# Side-chain swaps in a nanobody against a MaoC domain protein dehydratase

The surface that the nanobody covers on this MaoC domain protein dehydratase consists of an extended strand and a neighbouring patch of helix and loop. All structures and outcomes here are computed, and none has been confirmed by experiment.

Target: MPSFNIREGGALPRRDFKADTVQLFLYNAAIWNPHRIHYDLSYTQEHEGHPQLLIDGPLQGDWLTQMVEEWLDGEGELTAFRYSNRQAAYIGEVLIAEGRVTSCDGMVAELSLCLTKQDGITTTVAVANVRFT

Starting nanobody: QVQLQESGGGLVQAGGSLRLSCAASGSGERIDGMGWYRQAPGKEREFVAGIDRDRTPNYADSVKGRFTISRDNDTVYLQMNSLKPEDTAVYYCAALATDLRDPNTHSIYWGQGTQVTVSS

This is the structural model for those sequences.
Amino acid sequence: MPSFNIREGGALPRRDFKADTVQLFLYNAAIWNPHRIHYDLSYTQEHEGHPQLLIDGPLQGDWLTQMVEEWLDGEGELTAFRYSNRQAAYIGEVLIAEGRVTSCDGMVAELSLCLTKQDGITTTVAVANVRFT
Amino acid sequence: QVQLQESGGGLVQAGGSLRLSCAASGSGERIDGMGWYRQAPGKEREFVAGIDRDRTPNYADSVKGRFTISRDNDTVYLQMNSLKPEDTAVYYCAALATDLRDPNTHSIYWGQGTQVTVSS
């Protein structure tokens, strides 16, 4: 049995995420990301005289998987992760990760997750499936 | 939904070779890439190799020159040569998919894993 309480409706510990230019560069260099071809270059344009760098959609997904892995604390593993990018987020913004157990049976669980800007705008929603070991 | 069926793995002496395979099946999504991750006891899951729809491979630095990934439709293969004890891990096939009805929705699937043990 996991060392933590897993119940339908239970919340995962909240996480804050912020990326700077160095973190984004290291992320792209350190991991393979086949969704890189889906990077929307239109979000790298800025009409205020300076380009704004996007927090890559797959990186936002990865942050949510990181929250799940920390919650699992070595007592389970992701089996599926489905995410949808809804709003742009930019380097320097803080994104708040939240999650909830939507179903569980002691062997597997399904989680509902999101990333939200400090002003309340949701940038990414996700569903994760986990298997406990 | 996509389901992954892994095969291969086992026990091999250092310097030996193994070949892993993974077949993806399902509907409602297009598979954009497939690859392999691994996890040794007490360590985080790490990327090993991946291959996209154009069969462009990518490798972690620790396996370059020793591992070769290839793809035939929705089946991916990992040829592992010159194996070292530090390659010992559970190897998970992974698939990255995009929803056929919503291109902003993506999924990552992992298989059940296959043990690779490299003895010195």

Numbering runs sequentially along each chain, without an antibody scheme. Initially, the binder's CDR3 and framework Trp110 follow the target strand from Leu78 to Asn85, while its Phe47, Asn58 and Leu96 rest against target Trp32. Every swap is made in the binder, and each trial is compared with the incumbent, the best design so far.

## 1. N58D and S107T

These swaps render the predicted binding far weaker. In CDR2, Asn58 lies against target Trp32, whereas the charged Asp58 only grazes Ala29 to Ile31. In CDR3, Thr107 keeps serine's contacts with target Arg82, but the binder shifts, and its Asp99 and Tyr109 lose their packing. A carboxylate may suit the tryptophan patch poorly, though neither swap is isolated.

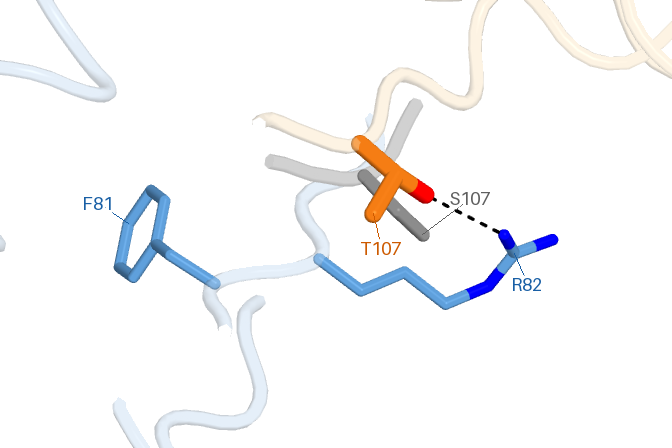
S107T beside target Phe81 and Arg82, with the old side chain gray, the new one orange and target residues blue. Each close-up shows one of several predicted models, with close polar atoms joined by dashes; only those that persist from model to model count as bonds in the text.

## 2. M34S and I51V

Applied to the incumbent, this pair is roughly neutral for predicted binding. Neither original residue, in CDR1 and CDR2 respectively, steadily touches the target, and their smaller replacements merely brush the Trp32 patch. Binder Leu96 gains contact with target Ile37, perhaps offsetting losses at target Glu77 and Arg82. The incumbent stays.

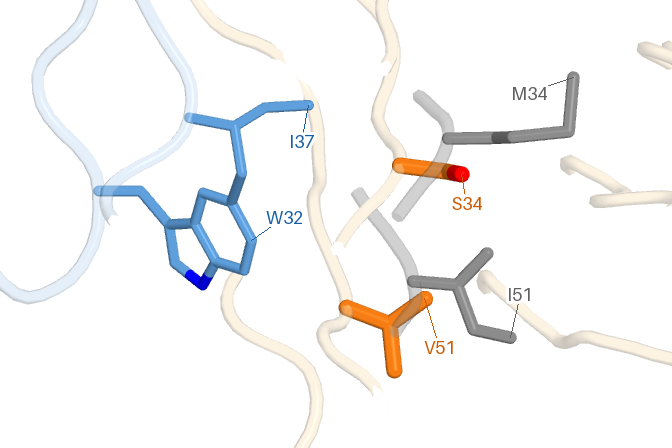
M34S and I51V near target Trp32 and Ile37.

## 3. N104F and T105G

In a word, the prediction for these CDR3 swaps is worse, and by a wide margin. Asn104 normally pairs its backbone with target Asn85, while Thr105 leans on target Arg82 and hydrogen-bonds to Ser84. The variant has no reliable placement. Glycine removes the side chain making those contacts, and phenylalanine adds bulk, so either could be responsible.

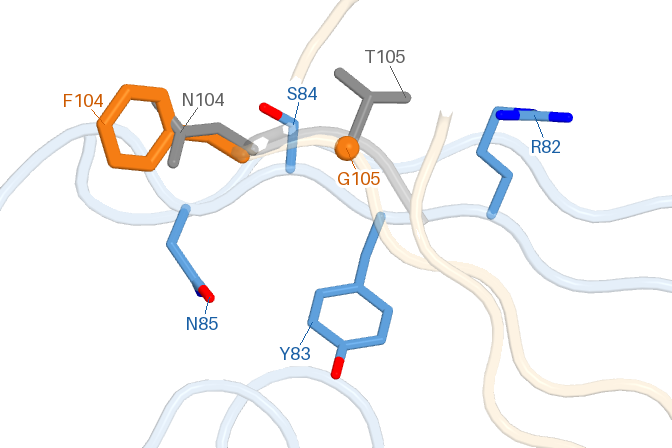
N104F and T105G with target Arg82 to Asn85.

## 4. G50D and I108T

Against the incumbent, G50D with I108T is at a large disadvantage in modelled binding. Gly50 in CDR2 has no lasting contact, but Ile108 in CDR3 meets target Phe81 through both backbone and side chain. No credible complex emerges. Threonine offers the ring less nonpolar surface, and Asp50 may place a charge unfavorably.

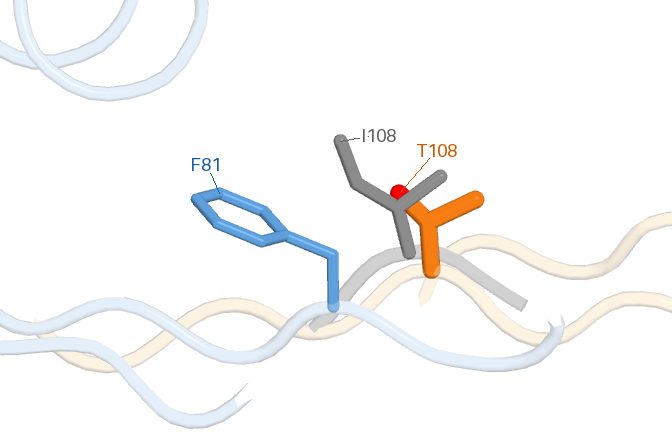
I108T beside target Phe81.

## 5. D32P and N104A

With these swaps, the predicted interaction loses much of its strength. Asp32 in CDR1 only skims target His35 and His38, while Asn104 bonds to the strand's backbone. The variant cannot be confidently placed. Alanine could in principle keep that bond, so altered loop shape from either swap is a plausible cause.

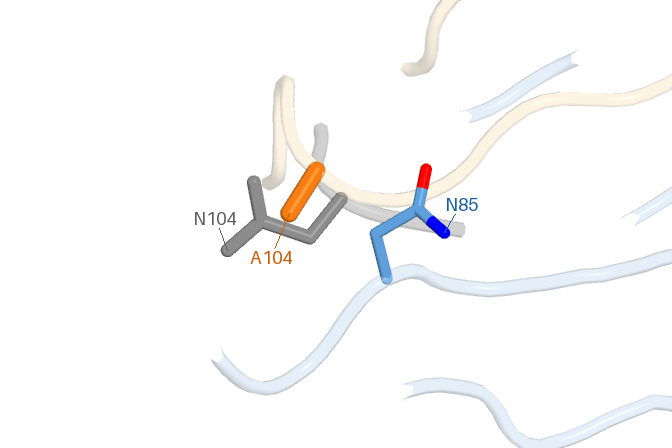
N104A beside target Asn85.

## 6. G50N, A94S and L96F

These swaps render the binder more potent in predicted binding. Asn50 reaches target Trp32, where glycine had no steady contact. In CDR3, Leu96 touches target Trp32, Pro34 and His35, whereas Phe96 spans Trp32 and Tyr83. Position 94 stays off the interface, and binder Asp99 stops packing against target Arg82.

A phenyl ring plausibly suits the space between aromatic side chains, although the credit cannot be divided. All three swaps pass into the new incumbent.

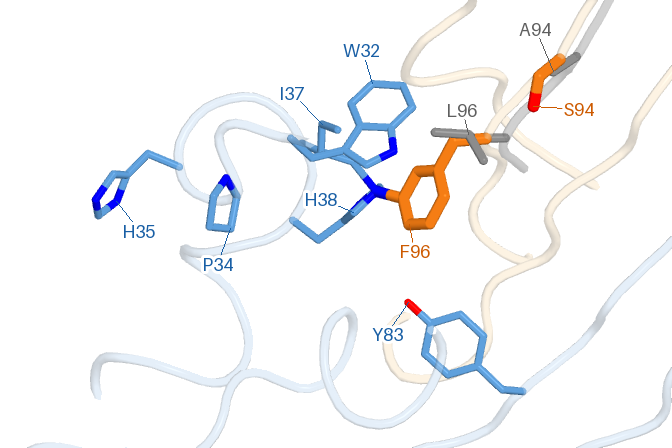
L96F and A94S, with target residues including Trp32, His35 and Tyr83.

## 7. H106I and Y109F

Applied to the incumbent, these CDR3 swaps strongly disfavor predicted binding. Ile106 retains histidine's backbone bond and packing with target Tyr83, and Phe109 covers target Ala80 as tyrosine does. Yet the binder moves, and its Asn104 loses the backbone bond to target Asn85. The local contacts do not explain this displacement.

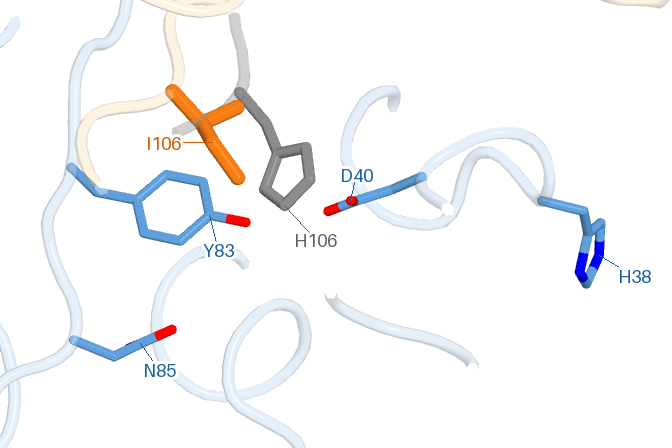
H106I among target His38, Asp40, Tyr83 and Asn85.

## 8. T98V, N104L and S107I

The forecast for this CDR3 trio is much worse. Position 98 stays clear of the target. Leu104 gives up the backbone bond to target Asn85 for glancing contact, and Ile107 touches target Arg82 but lacks serine's hydrogen-bonding hydroxyl. The binder shifts, and its Trp110 no longer packs against target Thr79. Lost polar pairing probably contributes.

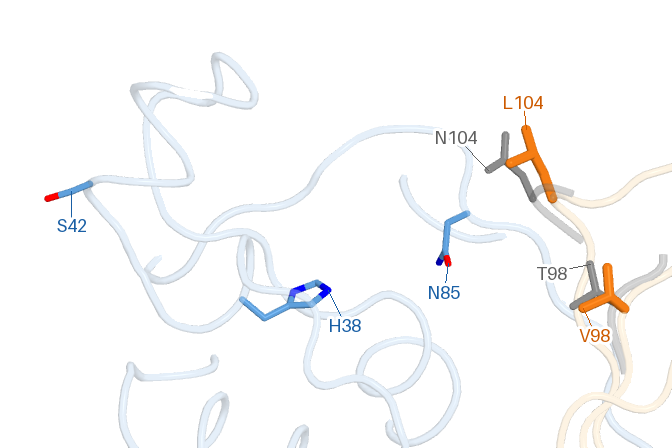
N104L and T98V, with target His38, Ser42 and Asn85.

## 9. D32P, M34Y and T105S

Between this variant and the incumbent, expected binding heavily favors the incumbent. Asp32 has no steady contact, Met34 grazes target Trp32, and Thr105 engages target Arg82 and Ser84. The variant finds no dependable binding position. Serine keeps the hydroxyl but loses a methyl group, while proline and tyrosine may distort or crowd CDR1.

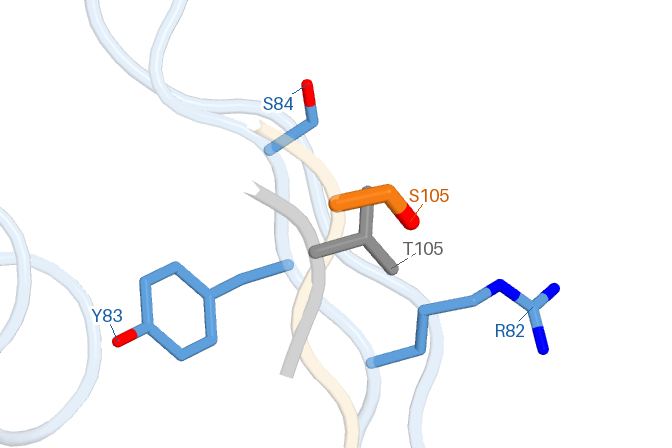
T105S beside target Arg82, Tyr83 and Ser84.

## 10. N104H and T105S

The modelled interaction loses considerable strength with this pair. Both original residues hold the Ser84–Asn85 end of the target strand, and without them the placement is again uncertain. Keeping both positions polar is not enough, which suggests that side-chain shape matters here.

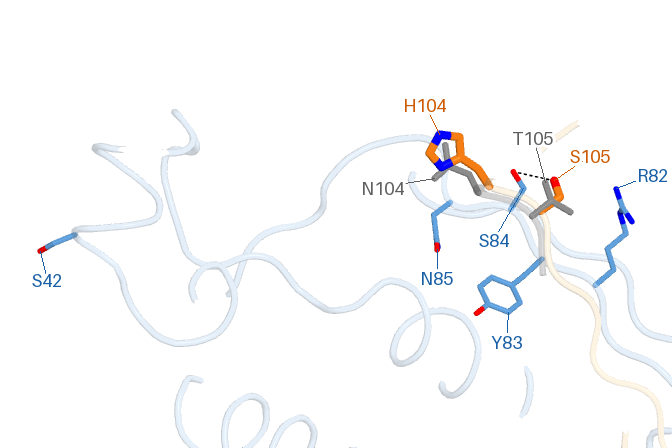
T105S and N104H, with target Ser42 and Arg82 to Asn85.

## 11. G33I and S107T

These swaps render the binder less potent in the prediction. Gly33 in CDR1 brushes target Trp32, whereas Ile33 makes no steady contact, and the binder changes position. Thr107 again preserves serine's contacts with target Arg82, so suspicion falls tentatively on replacing a flexible glycine with a branched residue.

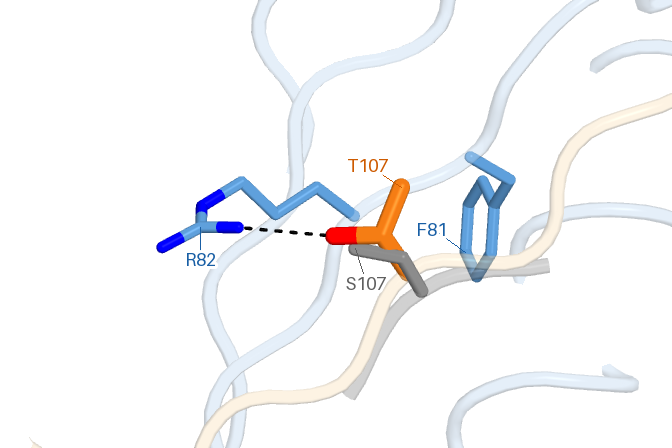
S107T beside target Phe81 and Arg82.

## 12. P57R, F96Y and S107Y

Applied to the incumbent, this combination sharply disfavors computed binding. Position 57 in CDR2 remains out of contact. Tyr96 keeps the aromatic packing and adds a hydrogen bond to target Tyr83, but Tyr107 loses serine's bond to target Arg82. As the binder shifts, salt bridges break between its Glu29 and Asp99 and target Arg82, and between its Arg45 and target Glu77. These losses probably outweigh the new bond.

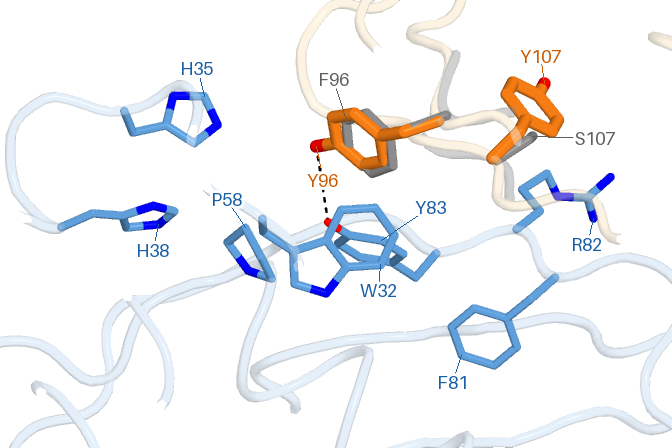
F96Y and S107Y, with target residues including Trp32, Arg82 and Tyr83.

## 13. N58P and F96L

In a word, predicted binding with these swaps is worse. Position 58 now has no steady contact with either side chain. Leucine at 96 fails to keep phenylalanine's hold on target Trp32 and Tyr83, and in the shifted complex binder Trp110 leaves target Phe81. This supports a role for the ring, though proline may also disturb CDR2.

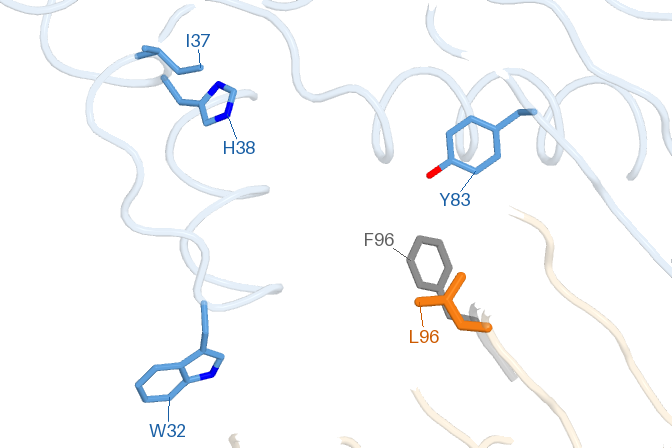
F96L among target Trp32, Ile37, His38 and Tyr83.

## 14. T56L, F96L and N104V

Against this variant, the incumbent has a large predicted advantage. Position 56 in CDR2 stays off the target, Leu96 again loses the aromatic contacts, and the binder moves. Val104 preserves the backbone bond to target Asn85, so that bond alone evidently cannot sustain the interface.

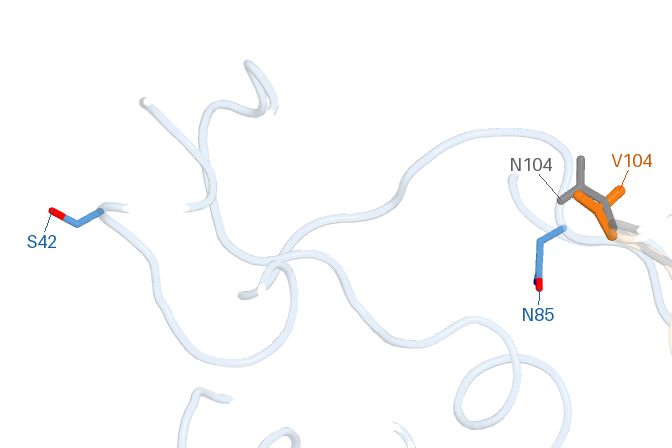
N104V near target Ser42 and Asn85.

## 15. S107T and Y109L

With this pair, the predicted interaction gains strength over the incumbent. Thr107 keeps the hydrogen bond to target Arg82 but not the packing, and Leu109 replaces tyrosine against target Ala80. In the binder's framework, Gln39 gains a hydrogen bond to target Glu77 and Arg45 gains one to the backbone of target Leu78, while Trp110 loses its packing with target Phe81.

The smaller leucine may let the framework settle closer, though neither swap is tested alone. Both are kept.

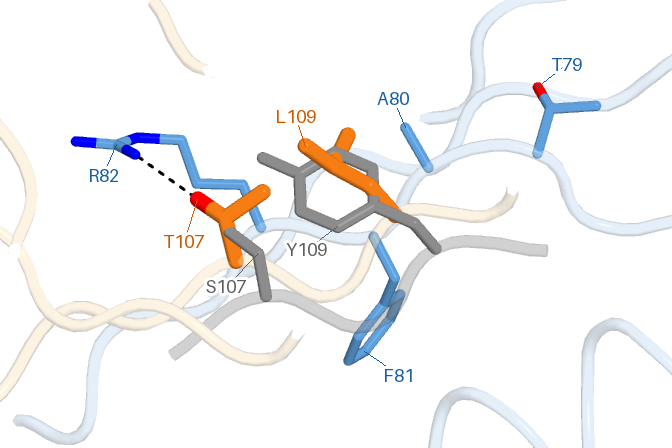
S107T and Y109L along target Thr79 to Arg82.

## What the target wants from a binder

The best design carries G50N, A94S, L96F, S107T and Y109L. Its predicted binding is far better than that of the starting nanobody, and its interface is modelled with moderate confidence.

Final nanobody: QVQLQESGGGLVQAGGSLRLSCAASGSGERIDGMGWYRQAPGKEREFVANIDRDRTPNYADSVKGRFTISRDNDTVYLQMNSLKPEDTAVYYCSAFATDLRDPNTHTILWGQGTQVTVSS

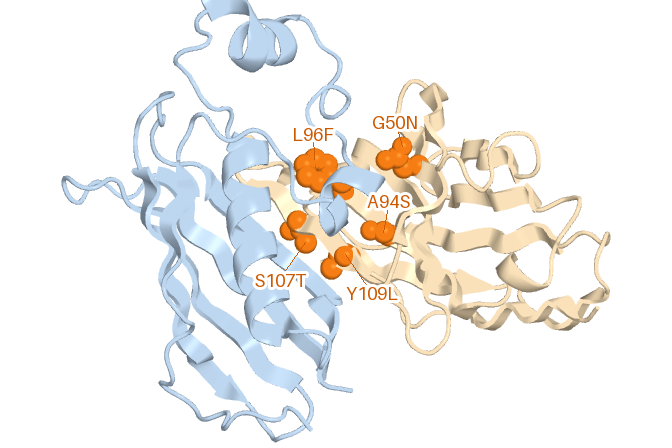
The final complex, with the target pale blue, the binder pale orange and the changed side chains as orange spheres.

The predictions favor a binder whose positions 104, 106, 108 and 110 pair their backbones with the target strand. Along it, they favor nonpolar packing from Ile108, Leu109 and Trp110, histidine at 106, and small hydroxyl-bearing side chains in Thr105 and Ser107 or Thr107. Target Arg82 is matched by the binder's acidic Glu29 and Asp99, and target Glu77 by its Arg45 and Gln39. Target Trp32 and Tyr83 appear to suit phenylalanine at binder position 96, with Asn50 also against the tryptophan.

The predictions argue against replacing binder Asn104 or Thr105, putting a bulky residue at 107, or adding acidic residues at 50 or 58. These cautions come from combined swaps, so each is an inference about the individual position.